Side chain by side chain: a nanobody against an NTF2 family protein

The target was a nuclear transport factor 2 (NTF2) family protein from Comamonadaceae, or possibly one domain of it. The site spanned a helix, several strands and neighboring loops, mixing hydrophobic patches with charged side chains.

Target sequence: MSAVVQRYVAALNASDLEGIVALYAADATVEDPVGSEPKRGLETIRAFYAKALQLPLRVELQGEVRAVANEAAFAFTVSFEHQGRRTTIAPIDHFRFDAEGKIVSMRALFGPQNMHEL

Starting nanobody: DVQLVESGGGLVQPGGSLRLSCAASGFTFSGYVMGWFRQAPGKEREFIGSIFWDGSGAFYAVSEKGRFTISRDNSKNTLYLQMNSLRPEDTAVYYCAASPEVLLGAFVDYWGQGTLVTVSS

The predicted pose of the binder on its target:
Amino acid sequence: MSAVVQRYVAALNASDLEGIVALYAADATVEDPVGSEPKRGLETIRAFYAKALQLPLRVELQGEVRAVANEAAFAFTVSFEHQGRRTTIAPIDHFRFDAEGKIVSMRALFGPQNMHEL
Amino acid sequence: DVQLVESGGGLVQPGGSLRLSCAASGFTFSGYVMGWFRQAPGKEREFIGSIFWDGSGAFYAVSEKGRFTISRDNSKNTLYLQMNSLRPEDTAVYYCAASPEVLLGAFVDYWGQGTLVTVSS
């Protein structure tokens, strides 16, 4: 489970779209952030990440990955620059895994108070 | 078809206030992050701020320093921008924007046509 989190972070930093999508189960959901319309299935998930990767992202884990049973949660920051403005988001992500170790559910917990312009 | 229609622009004196509206149709308004951008003559379009789908909070570009307030009324499918203490530098075309993702400052799915605000004596 922690290895999947490390691969997720590395793929985001490398703009490796197919590396991200490969971590997901075929029927997986992404809720990013929690409260938004869930993205369901690999085609929708691919489109979501392809959009996010149009700008180079810098992703850094913050502290330890929490992994127990078939679930993992981790704090991290994601930063990007656009038109001379630097934005940082500090979510906590939650992954639930299937028996093959694929992500079946991703939920990103953050609100406006976790977004900063630096 | 998705439509975002801004209104409320016009001529205002320095120090004045203005409230812009954006009427939205063609999508489930309460599922979208909404935001405001502006483009002054000869400059790039710049982000002003965004507001989460439920109105729970707004994220502002640092440059606005509390003069501008974003709000939304999901029952009316309408986004608002309250602008106070207006300066000549605020003269621009103001655009409503929508995205289902929170990265609205960098990624916009739908744009409005814009409404002109002129701040001049």

Nothing was measured at the bench: all structures and outcomes here were computed. Residues are numbered sequentially along each chain, not by an antibody scheme.

The starting binder relied mainly on two loops. Its CDR2 set F52, W53 and F59 against the target around P33, P112 and M115, while its CDR3 reached the helix around target K51 and the strand carrying target F80 and H82. Each trial mutated the running best, initially this starting design.

Trial 1, V102L, made predicted binding far weaker. The binder's V102, in CDR3, had rested against target P33 and F110, and with leucine there the nanobody could not be placed reliably. Leucine is also hydrophobic but reaches farther, so the spot may have had little room to spare.

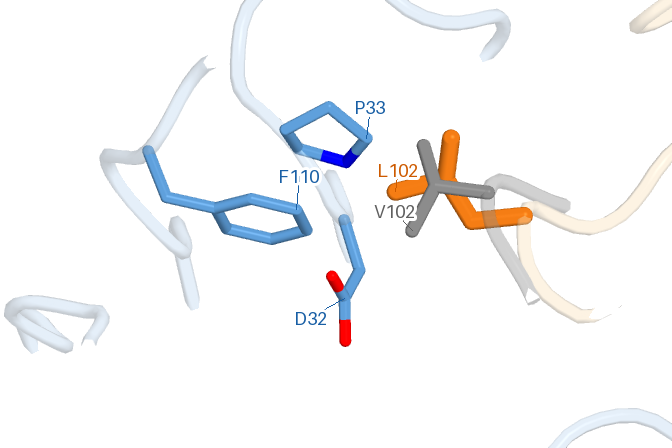
V102L beside target D32, P33 and F110, with the old side chain gray, the new one orange and target residues blue. Throughout, dashed lines are the polar contacts of just the one model drawn; some don't hold up in repeat predictions, and the text doesn't count them.

In trial 2, G57E was predicted to weaken binding sharply. The binder's G57, in CDR2, had only grazed target P112, yet the variant had no dependable pose. That contact hardly explains the loss. Glycine may have allowed a close approach or a backbone turn that glutamate could not.

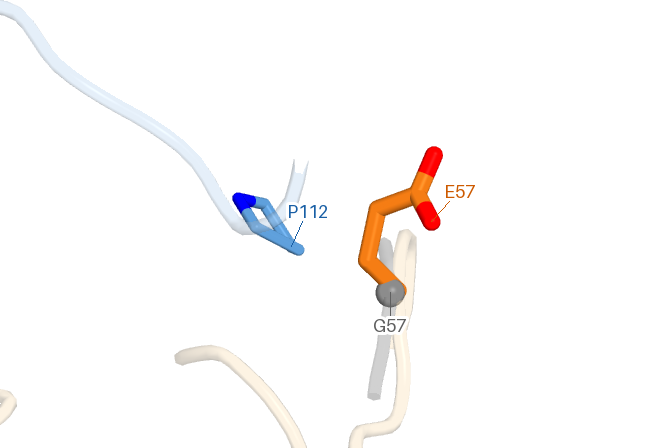
G57E shown with target P112.

Trial 3 tried E101A+F107R, and the bottom line was much poorer predicted binding. In CDR3, E101 had touched target F48 and formed a salt bridge with K51, while F107 lay against target K51, Q54 and L55. No convincing complex emerged. Removing an acid and adding a positive charge near a lysine could both hurt, but their effects were not separated.

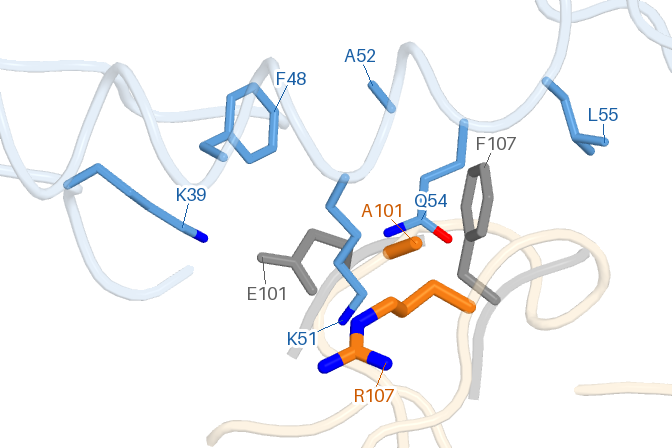
E101A+F107R laid onto the earlier pose, near target F48, K51, Q54 and L55.

As for V102G+A106H in trial 4, the binder was expected to hold the target far more loosely, and its position became uncertain. Glycine removed the side chain that had met target P33 and F110. Histidine put a polar ring where a small CDR3 alanine had met target F80 and H82. A cavity, crowding or both could have been responsible.

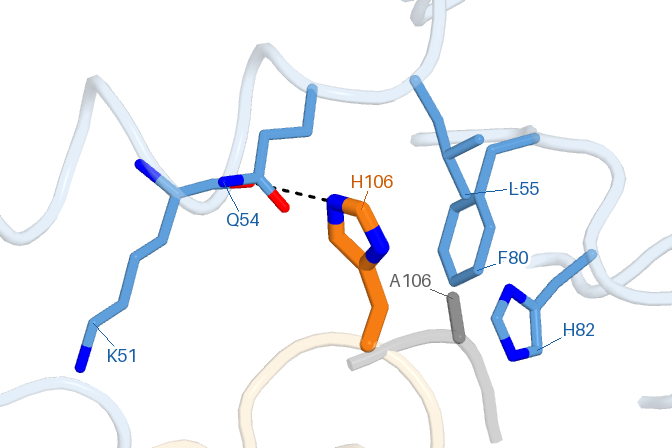
A106H among target residues including L55, F80 and H82.

Trial 5, F52G, made modelled binding much weaker. The binder's F52 ring had covered target G111, P112 and M115, and without it no trustworthy pose remained. Proline and methionine offer good nonpolar surfaces for an aromatic ring, so this was probably an anchor.

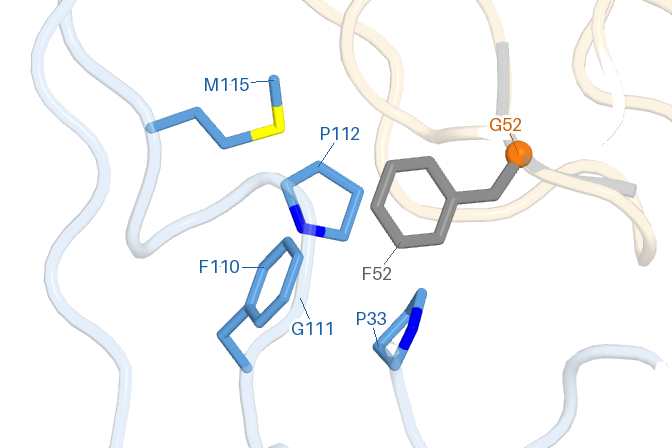
F52G laid onto the earlier pose, near target G111, P112 and M115.

In trial 6, the screen predicted that S56D would weaken binding. The CDR2 serine had brushed target P112, whereas aspartate found no steady partner, and the binder's W53 lost contact with target G35. The substitution may have unsettled the loop while offering nothing in return.

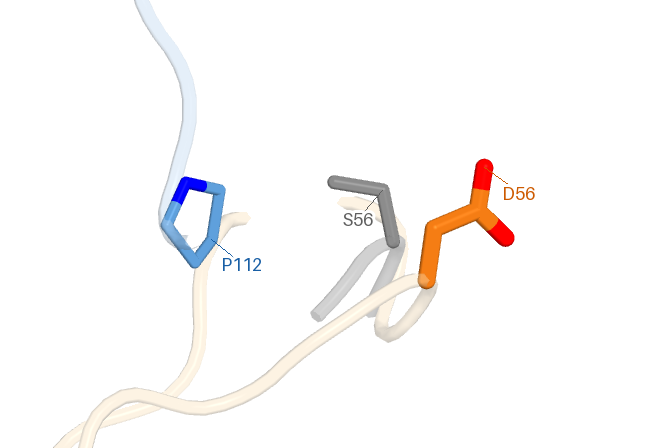
S56D shown with target P112.

For F52T+F59L in trial 7, the verdict was far poorer predicted binding. Both CDR2 rings gave way to smaller side chains, one facing target G111, P112 and M115, the other target T87, M115, H116 and E117. The nanobody no longer settled convincingly, plausibly for want of broad packing surfaces, though neither mutation can be singled out.

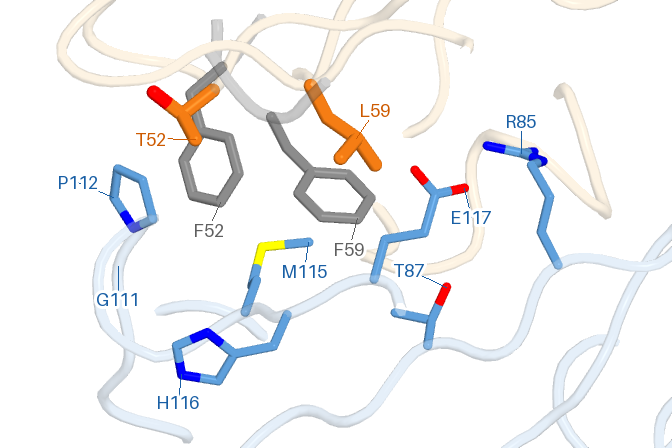
F52T+F59L with target T87, P112, M115, H116 and E117.

With A106V in trial 8, the binder was predicted to grip more tightly. Alanine had touched target F80 and H82, while valine met L55 and H82. A somewhat larger hydrophobic group seemed to fill this space better, even though the binder's E101 lost its salt bridge to target K51. A106V was carried forward.

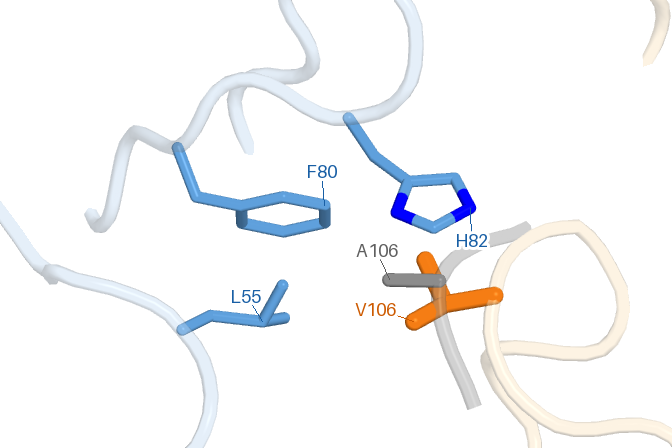
A106V beside target L55, F80 and H82.

Trial 9, G57Y+V106T, made computed binding far weaker, with no reliable pose. Tyrosine added a large ring near target P112, and threonine kept valine's shape but brought a hydroxyl toward target L55 and H82. Crowding in CDR2 and a polar group in a greasy spot were both plausible causes.

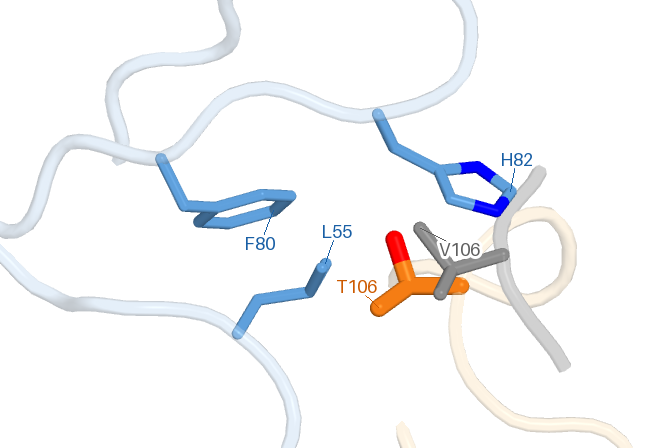
V106T beside target L55, F80 and H82.

In trial 10, F52W was predicted to strengthen binding. Tryptophan kept the contacts with target G111, P112 and M115 and added P33 and F110, suggesting that its double ring covered this nonpolar patch more fully. Elsewhere, target R85 gained packing from binder F47 and a backbone hydrogen bond from binder G105, and binder V106 reached target F80. F52W joined the running best.

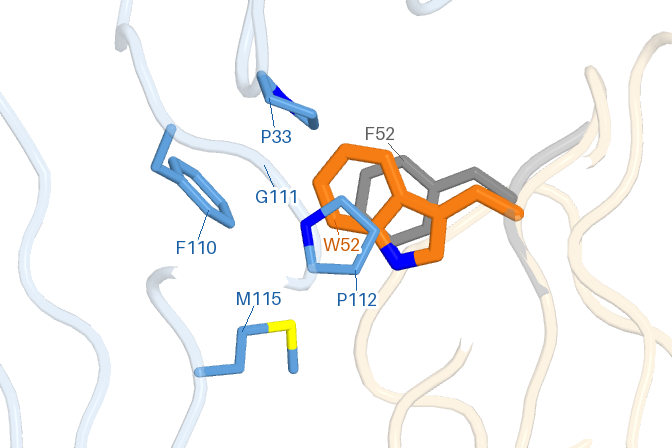
F52W with target P33, F110, G111, P112 and M115.

Trial 11 tried S56L, and the upshot was essentially unaffected predicted binding. Serine's faint touch on target P112 gave way to no lasting contact, and binder F47 slipped off target R85. Leucine apparently had nothing to bury itself against, and serine stayed.

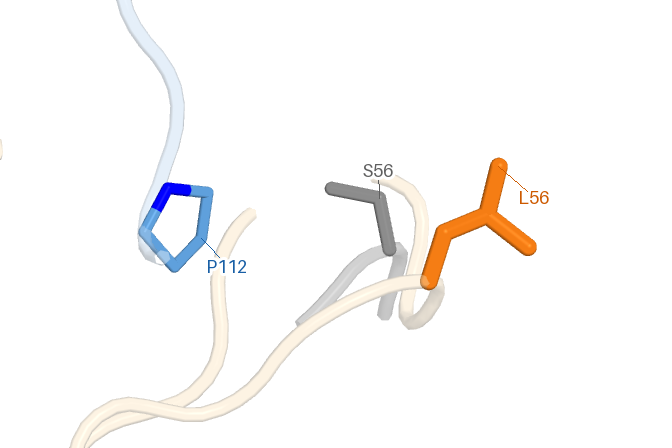
S56L shown with target P112.

As for G105Y in trial 12, the modelled hold on the target was looser. The CDR3 tyrosine lay against target F80, H82 and T87 and hydrogen bonded to T87. However, glycine's backbone bond to target R85 disappeared, as did the contacts of binder F47 with R85 and binder V106 with F80. The ring seemed to cost more than it supplied.

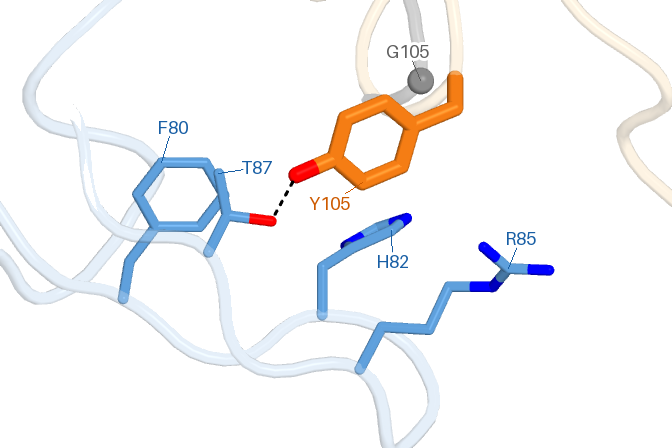
G105Y with target F80, H82, R85 and T87.

Trial 13, G57E+D109F, made predicted binding much weaker and left the pose unresolved. The binder's D109, in CDR3, had formed a salt bridge with target K51, which phenylalanine cannot do. But G57E alone had been very damaging in an earlier design, so this trial said little about the value of that bridge.

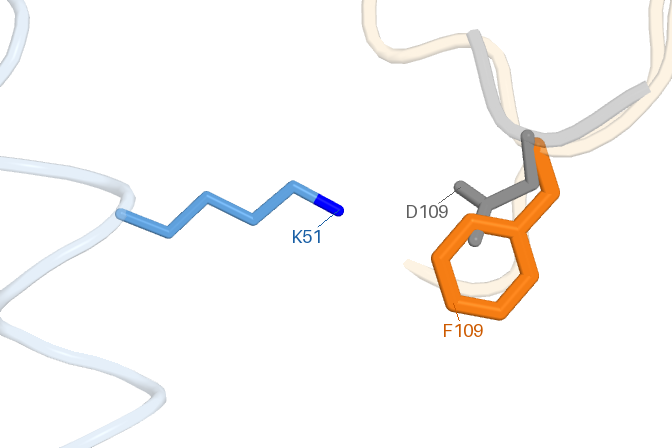
D109F laid onto the earlier pose, beside target K51.

In trial 14, F59H was computed to weaken binding. Phenylalanine had stretched along target M115, H116 and E117, while histidine touched only E117. Binder V62, in the framework, also lost its packing against E117, and binder V106 left target F80. A smaller, more polar ring appeared to cover this strand less well.

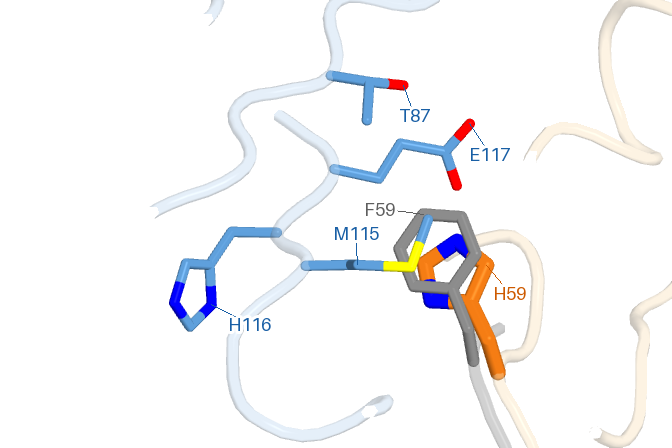
F59H with target T87, M115, H116 and E117.

For S56R+V106I in trial 15, the bottom line was poorer predicted binding. Arginine made no stable contact where serine had skimmed target P112. Isoleucine met the same target L55, F80 and H82 as valine, but binder F107 lost touch with L55. The extra bulk may have nudged that neighbor, although arginine could also have been the cause.

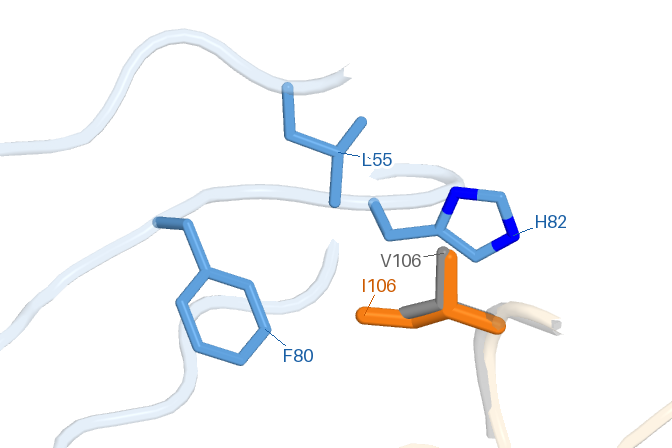
V106I beside target L55, F80 and H82.

With G57I+F107Q in trial 16, the nanobody was expected to bind far more loosely, and no clear arrangement emerged. Isoleucine put a branched side chain near target P112, while polar glutamine replaced the ring facing the target's K51 helix. Either could have hurt, though the result matched every earlier replacement of binder G57.

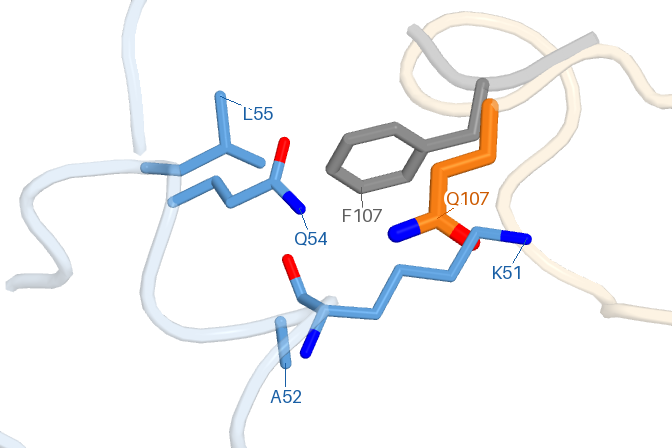
F107Q laid onto the earlier pose, near target K51, A52, Q54 and L55.

Trial 17, G31S+E101D, made predicted binding stronger. Binder position 31, in CDR1, had no steady target contact before or after. Binder E101 had by now paired with target K39 while touching F48, and the shorter aspartate formed a salt bridge with target K51 instead. That switch is a tempting explanation, but an indirect effect of serine could not be excluded. Both mutations were kept.

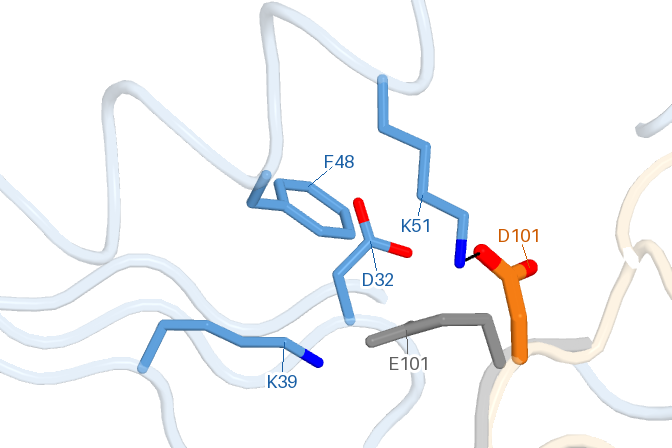
E101D with target D32, K39, F48 and K51.

In trial 18, F59M+V106N was predicted to weaken binding greatly. Methionine held target M115 but let go of H116 and E117, and binder V62 lost its packing and backbone hydrogen bond with E117. Asparagine stayed against target L55 and H82 and added a hydrogen bond to H82. Elsewhere, binder L103 reached target I89, binder F107 traded target L55 for A52, and binder D109 paired with target K51. These gains apparently could not offset a looser strand contact, a polar amide beside leucine, or both.

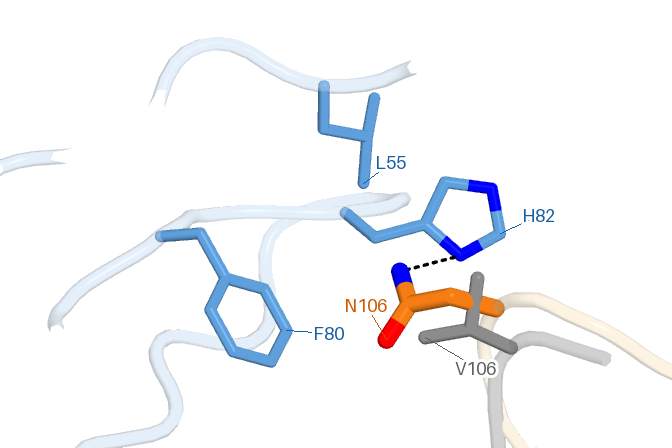
V106N beside target L55, F80 and H82.

For P100K+G105R in trial 19, the verdict was improved predicted binding. In CDR3, P100 had lacked a steady partner, and G105 by now only grazed target H82. Lysine formed a salt bridge with target E37, while arginine lay along target H82 and R85 and paired with E117. Both long, positive side chains thus reached acids, though their separate contributions remained unknown. Both were kept.

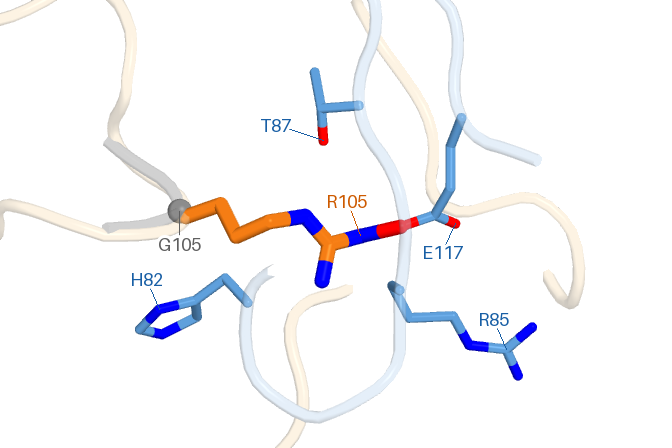
G105R with target H82, R85, T87 and E117.

The overall best design carried G31S+F52W+P100K+E101D+G105R+A106V. It was predicted to bind far better than the start, with a confidently modelled interface.

Final nanobody: DVQLVESGGGLVQPGGSLRLSCAASGFTFSSYVMGWFRQAPGKEREFIGSIWWDGSGAFYAVSEKGRFTISRDNSKNTLYLQMNSLRPEDTAVYYCAASKDVLLRVFVDYWGQGTLVTVSS

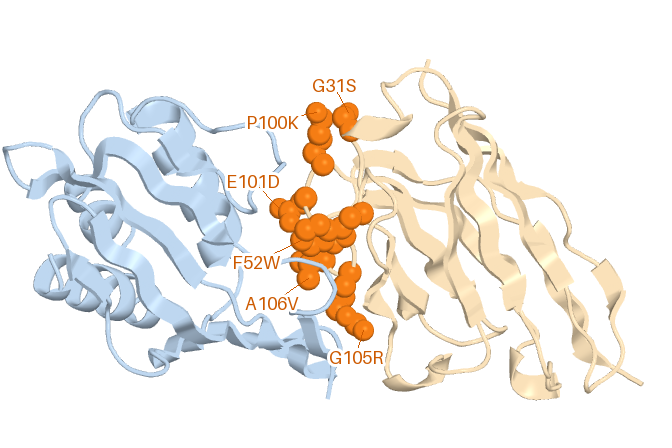
The whole final complex, with the target pale blue, the binder pale orange and side chains that differ from the start as orange spheres.

For this target, the predictions favor an aromatic CDR2. Tryptophan did best at binder position 52, spanning target P33, F110, G111, P112 and M115. Binder W53, never varied, sat on the target loop from P33 to S36. Phenylalanine was preferred at binder position 59, along target M115 to E117, with the framework's V62 adding a backbone hydrogen bond to E117.

In CDR3, they favor a snug hydrophobic center with matching charges around it. Valine suited binder positions 102, against target P33 and F110, and 106, against target L55 and H82, while binder L103 and F107 rested on target F80 and K51 respectively. Binder K100, D101 and R105 paired with target E37, K51 and E117 in that order, although each arrived alongside another mutation.

The predictions argue against replacing binder G57, shrinking the rings at 52 and 59, lengthening V102 or putting tyrosine at 105, and no substitution tried at 56 helped. Polar residues at binder positions 106 and 107 also fared badly, though only paired mutations tested them. Extra contacts alone were no guarantee of tighter predicted binding: variants that gained a side-chain hydrogen bond while giving up a backbone one and established packing came out behind.